Design review of a minibinder against an alanyl aminopeptidase C-terminal domain protein

The starting design was a 71-residue minibinder that laid its first and third helices against a largely helical surface of the Peptidase M1 alanyl aminopeptidase C-terminal domain-containing protein from the Solemya elarraichensis gill symbiont. All structures and outcomes here were computed rather than measured.

Target sequence: MAALSITVQRCWQPLSQRLLKDFEKRWSDMPLVMDKWFGVQASVPTVETVEAVTALMSHPAFTLTNPNRVRALVGSFAMNNPVAFHRADGAGYTLLADLVIELNDKNPQVAARLVRHMSRWRRYDENRSALMKAQLERIAAIPAISRDVSEIVNRSLT

Starting design: NHHADPEARRLVRRLRRLFRRKMEREEAGEPPDPEIVRQMEETARRANARAQELGDEPPGDVKLLLLLLAL

Here is the predicted structure of the unmutated complex.
């Protein structure tokens, strides 16, 4: 790994849509490769990646019922892309919170894992802390919040 | 309009075969094989060196496969 001398953050070049489509066609029969294909796009260290991840959630190979694919796209975005996830306008937090709300009754364990990415909101600057806190409060207020999500959100806010 | 050099094309095909073998092992739950990774690194070096000899950019597949190895 280290001997490759290439990292996403140092060696990322804009990959053409043609290359991404050709790669997808070649590897569509390999679920773990497709997970990586989503993950690498979610990890591009630019503020525009928020919009790219949003668009990828409409991709035919993406479904909320596949927890590995949700983790590969949105989990990678939240964990591995601080440039985009912590974008100053809070759009990354909004993207994550919207998904937590949608998954709350469909897959509460995945939703709870995702919301953990905002649990340490107090450790950030004032702007990002306020934006993450607001999203946690929005999640806390949803009707019929699951026990899994509620536990993480309430702990994060106390 | 890529008239890919035949040696560069061969190296990319080898890199793809090595990557498929690596990922098939992972999907089957087999332990990592450091020799596959070593051969991928060597093949990528040769592909990059060939592109440099020709005054070309490295092949796009080489870059993406290397990025996926880092993830």
């Amino acid at each position: 790994m280290a001997a490759l001398s290439i990292t996403v953050q140092r060696c990322w070049q804009p990959l053409s849509q043609r290359l991404l489509k050709d790669f997808e066609k070649r590897w569509s029969d390999m679920p773990l490769v497709m997970d990586k294909w989503f993950g690498v796009q979610a990890s591009v260290p630019t503020v525009e990646t928020v919009e790219a991840v949003t668009a990828l959630m409409s991709h035919p190979a993406f479904t909320l019922t596949n927890p590995n694919r949700v983790r590969a796209l949105v989990g990678s975005f939240a964990m591995n892309n601080p440039v985009a996830f912590h974008r100053a306008d809070g759009a990354g937090y909004t993207l994550l919170a919207d998904l937590v709300i949608e998954l709350n009754d469909k897959n509460p364990q995945v939703a709870a894992r995702l919301v953990r990415h905002m649990s340490r909101w107090r450790r950030y600057d004032e702007n990002r802390s306020a934006l993450m806190k607001a999203q946690l409060e929005r999640i806390a207020a949803i009707p019929a919040i699951s026990r899994d999500v509620s536990e993480i959100v309430n702990r994060s806010l106390t | 309009n890529h008239h890919a050099d035949p040696e560069a094309r061969r190296l990319v095909r080898r890199l793809r075969r090595l990557f498929r073998r690596k990922m098939e092992r992972e999907e089957a739950g087999e332990p990592p094989d450091p020799e596959i990774v070593r051969q991928m690194e060597e093949t990528a070096r040769r592909a990059n060196a060939r592109a440099q000899e020709l005054g070309d950019e490295p092949p796009g597949d080489v870059k993406l496969l290397l990025l996926l190895l880092a993830l």

On binder helix 1, Arg16 and Phe19 lay against target Trp27, with Arg16 also near the like-charged target Arg26. Binder Arg20 formed a salt bridge with target Asp29, while Met23, Glu24, Glu26 and Glu27 covered the area around target Met30 and Leu32. Helix 3 presented a run of leucines to a hydrophobic patch that included target Val8, Leu19, Phe23 and Val40. Residues belong to the binder unless marked as the target's, and each variant was built on and compared with the incumbent, the best design so far.

The variant with Gly60Leu, Leu64Phe, Leu65Trp and Leu67Pro was predicted to be a weaker binder than the starting design. Trp65 reached target Trp12 and Trp37, but the pose shifted, position 64 left target Leu19 and Phe23, and Leu68 lost its original partners. Pro67 made no lasting contact. Proline tends to disrupt helices, though the added bulk could also have displaced helix 3.

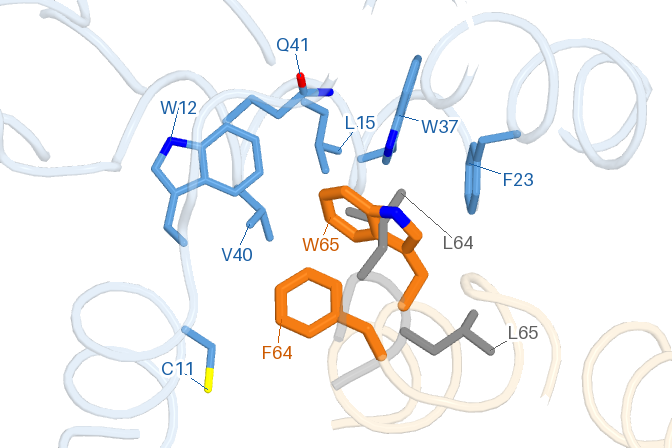
Leu65Trp and Leu64Phe are shown near target Cys11, Trp12, Phe23 and Trp37, with old side chains gray, new ones orange and target residues blue. These views use one predicted model apiece and draw its polar contacts as dashes; some don't hold up in repeat predictions, and the text doesn't count them.

In terms of predicted binding, Glu41Tyr with Leu67Met and Leu68Ala was a step backward. Position 41 stayed off the interface, and Met67 traded target Val8 for Trp12 and Leu15. Ala68 hydrogen-bonded through its backbone to target Lys36 but no longer reached target Phe23 or Val40. Uncovering that hydrophobic surface was a plausible cost.

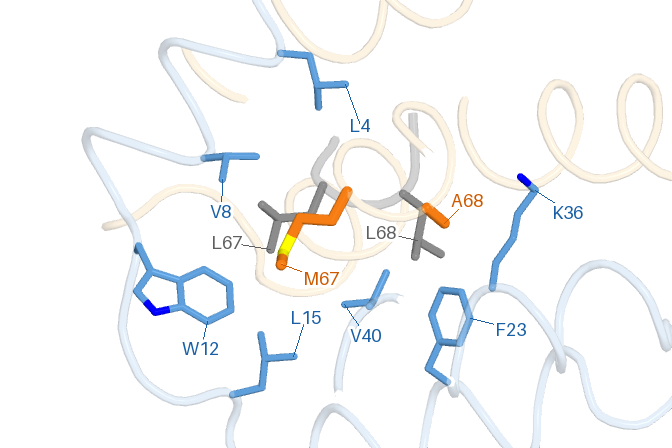
Leu67Met and Leu68Ala are shown among target Val8, Trp12, Phe23, Lys36 and Val40.

Under Lys22Ala, Glu24Lys, Leu66Lys and Leu71Tyr, modelled binding was essentially unaffected, and the starting design stayed. Tyr71 added hydrogen bonds to target Ser43 and the backbone of target Gly39, while Lys66 lost the leucine's contact with target Ile6. Lys24 still rested on target Met30 despite the charge reversal, and position 22 remained out of contact. Gains and losses may have cancelled, or each may have mattered little.

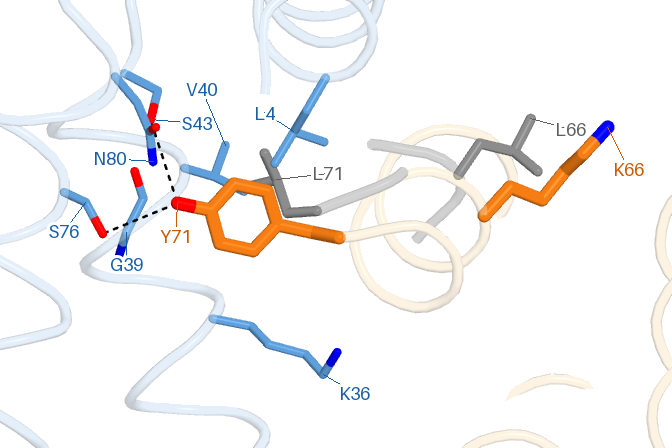
Leu71Tyr and Leu66Lys appear with target Leu4, Lys36, Gly39, Val40 and Ser43.

The Leu71Gln variant was about level with the incumbent in computed binding and was not kept. Glutamine lay against target Val40 as leucine had, suggesting that this terminal position did not need a hydrophobic side chain.

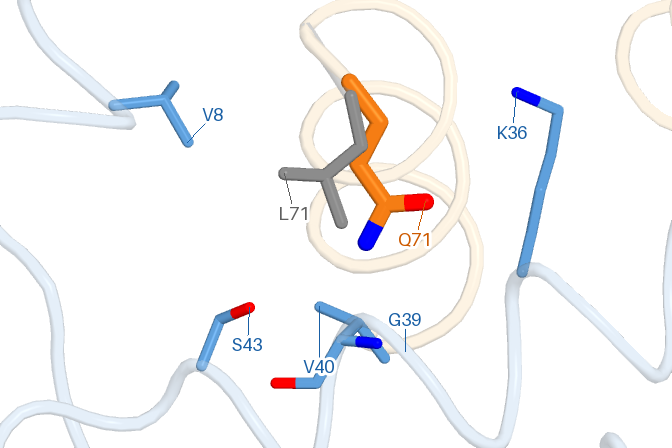
Leu71Gln is shown near target Lys36 and Val40.

In terms of predicted binding, Leu68Phe was an improvement, and this variant became the incumbent. The ring met the same target residues as leucine, Phe23, Lys36 and Val40, and probably filled the space between them better. Elsewhere, Asp61 gained contact with target Phe23 and a salt bridge to target Arg26, and Leu65 reached target Trp27, although Leu67 and Leu71 loosened from target Val40. The gain belonged to this single mutation, but may have come partly through those adjustments.

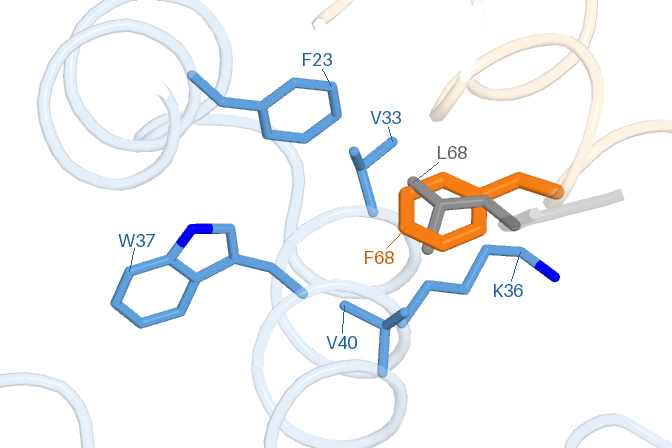
Leu68Phe is shown among target Phe23, Val33, Lys36, Trp37 and Val40.

Under Arg16Trp, Leu67Ile and Phe68Leu, predicted binding was far worse. Trp16 kept the arginine's partners, and Ile67 rested on target Val8. With leucine back at 68, the contacts recently gained by Asp61 and Leu65 disappeared. The reversion probably contributed, though the other mutations may have deepened the loss. Removing the like charge beside target Arg26 did not make up for it.

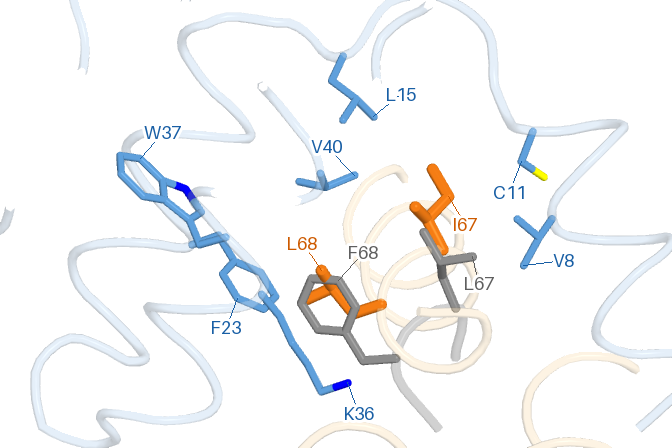
Phe68Leu and Leu67Ile appear with target Val8, Phe23, Lys36 and Val40.

The variant with Arg16Asn, Arg20Leu, Glu27Lys and Lys63Arg was modelled as a much weaker binder than the incumbent. Leu20 still touched target Trp27 and Met30, but could form neither the salt bridge to target Asp29 nor the hydrogen bond to the backbone of target Arg26. Asn16 and Lys27 only grazed the target, and the pose shifted. Arg63 gained hydrogen bonds to the target backbone at Cys11, Gln13 and Pro14, which apparently could not offset the loosening of helix 1.

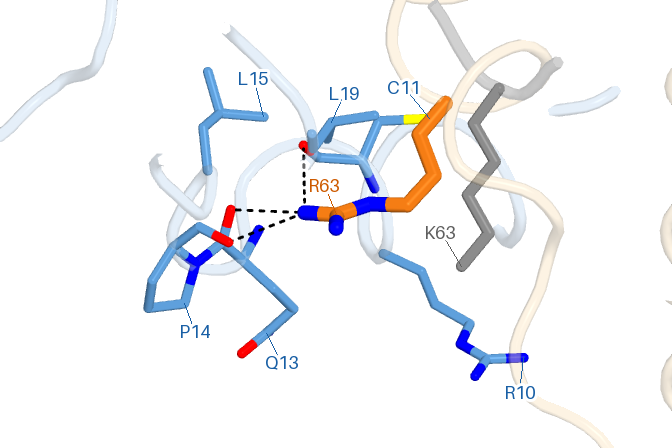
Lys63Arg is shown beside target Cys11, Gln13 and Pro14.

In computed binding, Ala8Gly with Asp61Glu and Lys63Asn was an improvement, and all three were carried forward. Glu61 kept the contact with target Phe23 and the salt bridge to target Arg26, perhaps reaching them more comfortably with its longer side chain. Asn63 gave up a hydrogen bond to target Gln13, and position 8 stayed off the interface. Leu67 also settled against target Val8, and Ala70 against target Leu4. No single mutation could be credited.

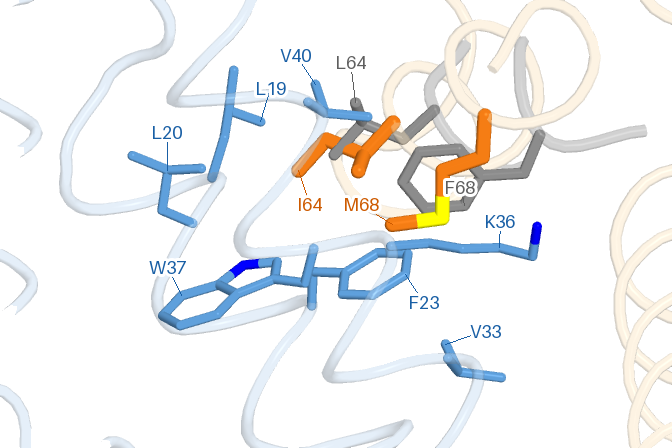
Phe68Met and Leu64Ile are shown among target Leu19, Phe23, Trp37 and Val40.

That variant was tested just after one with Leu64Ile, Phe68Met, Ala70Gln and Leu71Ile, under which binding was predicted to be far worse than for the Leu68Phe incumbent. Ile64 kept the leucine's partners, Met68 kept the ring's and added target Trp37, and positions 70 and 71 made no lasting contact. The contacts did not explain the drop, though a flexible methionine or a beta-branched isoleucine may have fitted less well.

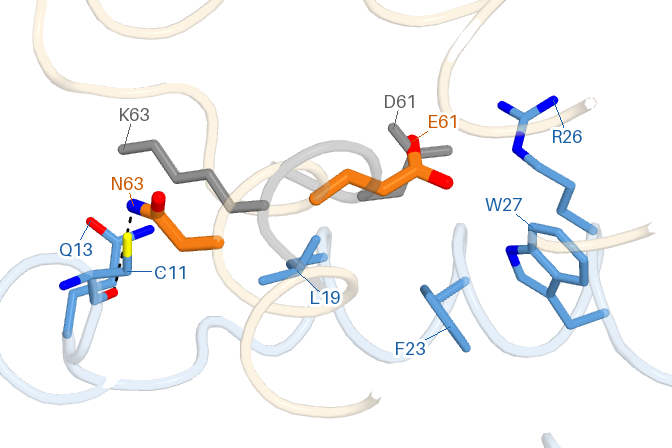
Asp61Glu and Lys63Asn appear with target Gln13, Phe23 and Arg26.

The variant adding Arg16Phe, Arg20His, Leu66Asn and Leu67Val to the Glu61 incumbent was predicted to be a much weaker binder. It adopted a different pose, with Phe16 on target Leu19 and Leu20. His20 hydrogen-bonded to target Trp27 but lacked the salt bridge to target Asp29. Val67 retained only target Val40, and Asn66 made little contact. The helix 1 arginines may have helped set the pose, although neither was changed alone.

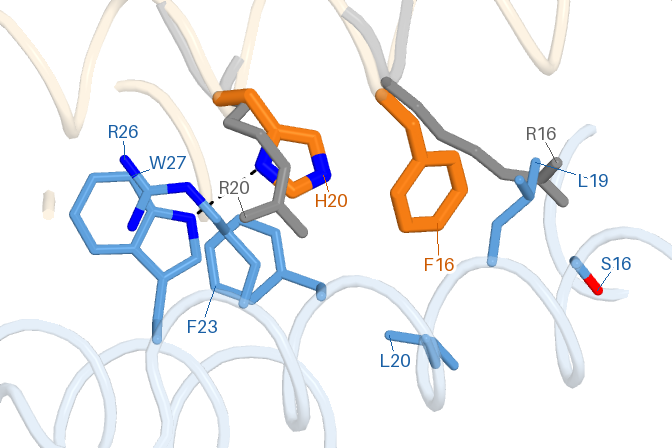
Arg20His and Arg16Phe are shown near target Leu19, Leu20, Phe23 and Trp27, with the old binder laid onto the new pose.

In terms of modelled binding, Glu26Gln was neither a gain nor a loss, and it was not kept. Both side chains lay against target Leu32, a contact that presumably depended on their similar shape more than on charge.

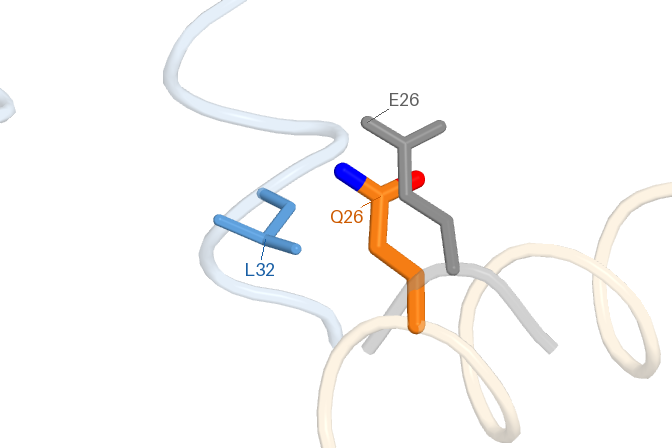
Glu26Gln is shown beside target Leu32.

Under Glu41Lys, Leu65Ile, Leu69Ala and Leu71Gln, predicted binding was better, and this variant became the incumbent. Gln71 hydrogen-bonded to target Lys36, which leucine had only brushed. Ile65 kept target Phe23 but left target Trp27, and positions 41 and 69 lost faint contacts with target Leu4. The new hydrogen bond may have helped, but Leu71Gln alone had been neutral in the starting design, so any benefit from it probably depended on the surrounding mutations.

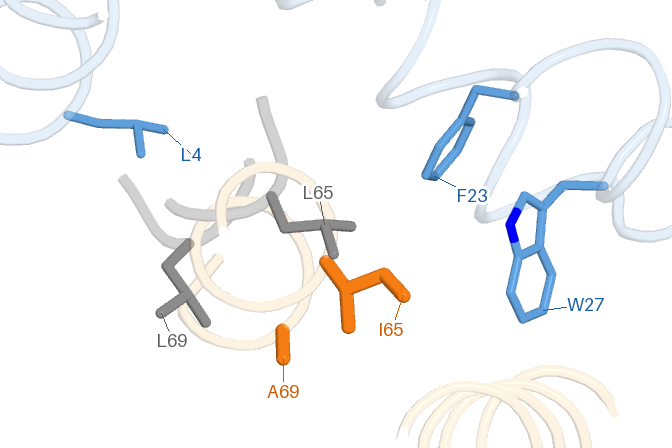
Leu65Ile and Leu69Ala appear with target Leu4, Phe23 and Trp27.

The variant with Asp5Glu, Glu61Asp, Leu64Phe and Gln71Ala was computed to be a much weaker binder than the incumbent. Hydrogen bonds to target Lys36 were lost from both position 71 and the backbone of Phe68. Phe64 added target Leu15 while Ile65 came off target Phe23, suggesting that the larger ring crowded the patch. Asp61 kept the salt bridge, and position 5 remained out of contact.

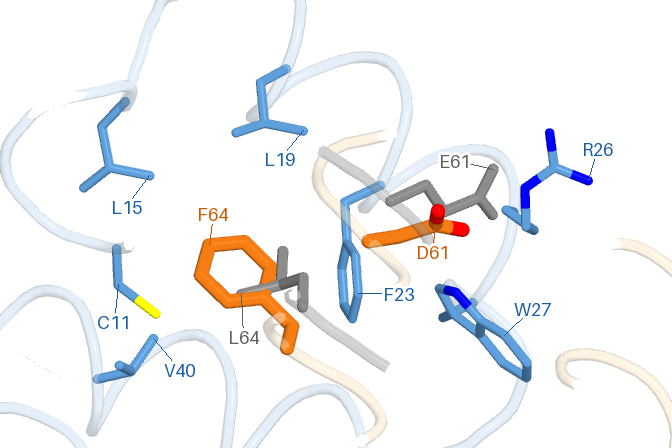
Leu64Phe and Glu61Asp are shown among target Leu15, Leu19, Phe23 and Arg26.

For predicted binding, Glu24Leu was neither a gain nor a loss, so the incumbent stood. Leucine rested on target Met30 as glutamate had, while Leu67 lost touch with target Leu4. A more hydrophobic side chain offered no evident advantage here.

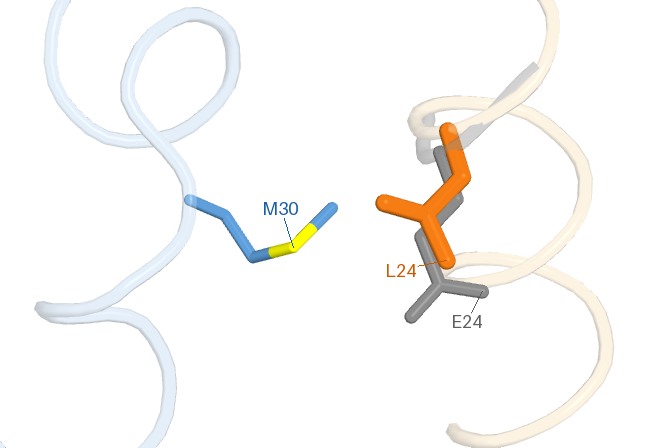
Glu24Leu is shown beside target Met30.

Under Ile65Val, modelled binding was essentially unaffected, and isoleucine was retained. The smaller valine still reached target Phe23, and although Leu64 slipped off target Leu19, the interface seemed to tolerate the trim.

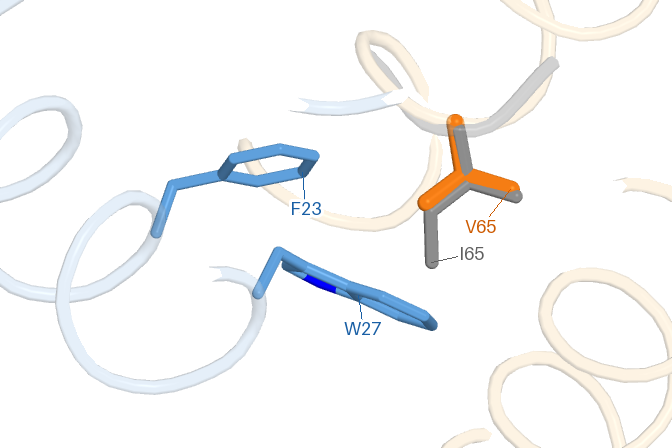
Ile65Val is shown near target Phe23 and Trp27.

The variant with Glu57Asp, Glu61Met, Ile65Val and Leu67Phe was predicted to be a much weaker binder than the incumbent. Met61 lay on target Leu19 and Phe23 but could not form the salt bridge to target Arg26. Val65 scarcely reached target Phe23, Phe67 exchanged target Leu4 for Val40, and the Phe68 backbone lost its hydrogen bond to target Lys36. Since Ile65Val alone had been neutral and position 57 made no lasting contact, the missing charge at 61 and the bulk at 67 were the likelier causes.

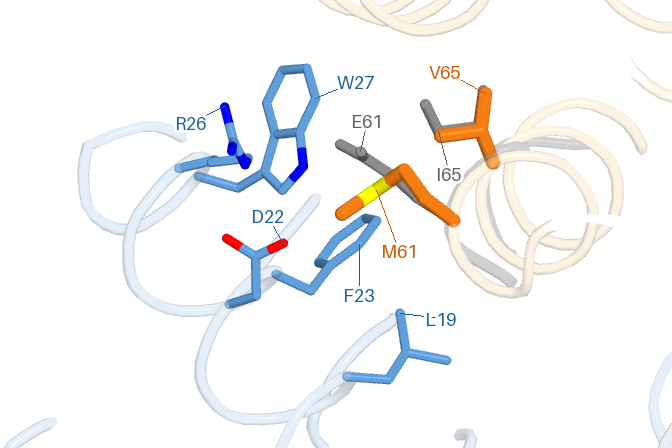
Glu61Met and Ile65Val appear with target Leu19, Phe23, Arg26 and Trp27.

The best design overall carried Ala8Gly, Glu41Lys, Asp61Glu, Lys63Asn, Leu65Ile, Leu68Phe, Leu69Ala and Leu71Gln. It was predicted to bind far better than the starting design, and its interface was modelled with confidence.

Final design: NHHADPEGRRLVRRLRRLFRRKMEREEAGEPPDPEIVRQMKETARRANARAQELGDEPPGEVNLILLFAAQ

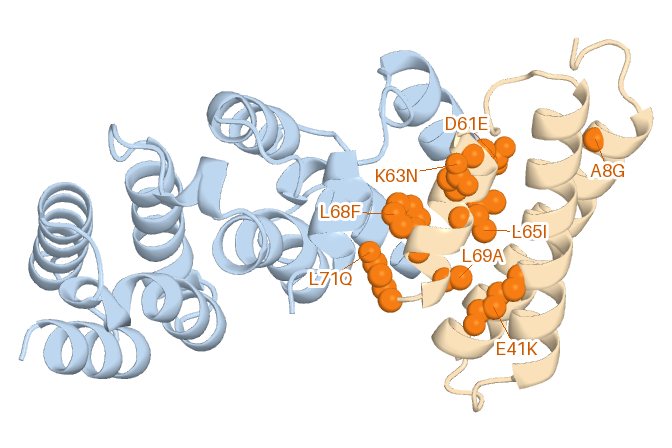
The final complex is shown with the target pale blue, the binder pale orange and the side chains that differ from the start as orange spheres.

On helix 3, the predictions favored phenylalanine at 68, seated among target Phe23, Lys36, Trp37 and Val40, the only gain traced to a single mutation. Around it they favored aliphatic side chains, with leucine at 64 and 67 and isoleucine or valine at 65. At the edges of that patch they favored polar partners, glutamate at 61 for target Arg26 and glutamine at 71 for target Lys36. On helix 1, the preferred designs kept Arg16 against target Trp27 and Arg20 paired with target Asp29. Phe19 and Met23 supplied hydrophobic contact but were never varied, while positions 24 and 26 tolerated substitution.

The predictions went against variants that replaced Arg16 or Arg20, removed the ring at 68 or the charge at 61, put phenylalanine at 64 or 67, or introduced proline into helix 3. Those mutations all came in combinations, so each is a caution whose individual cost remains unknown.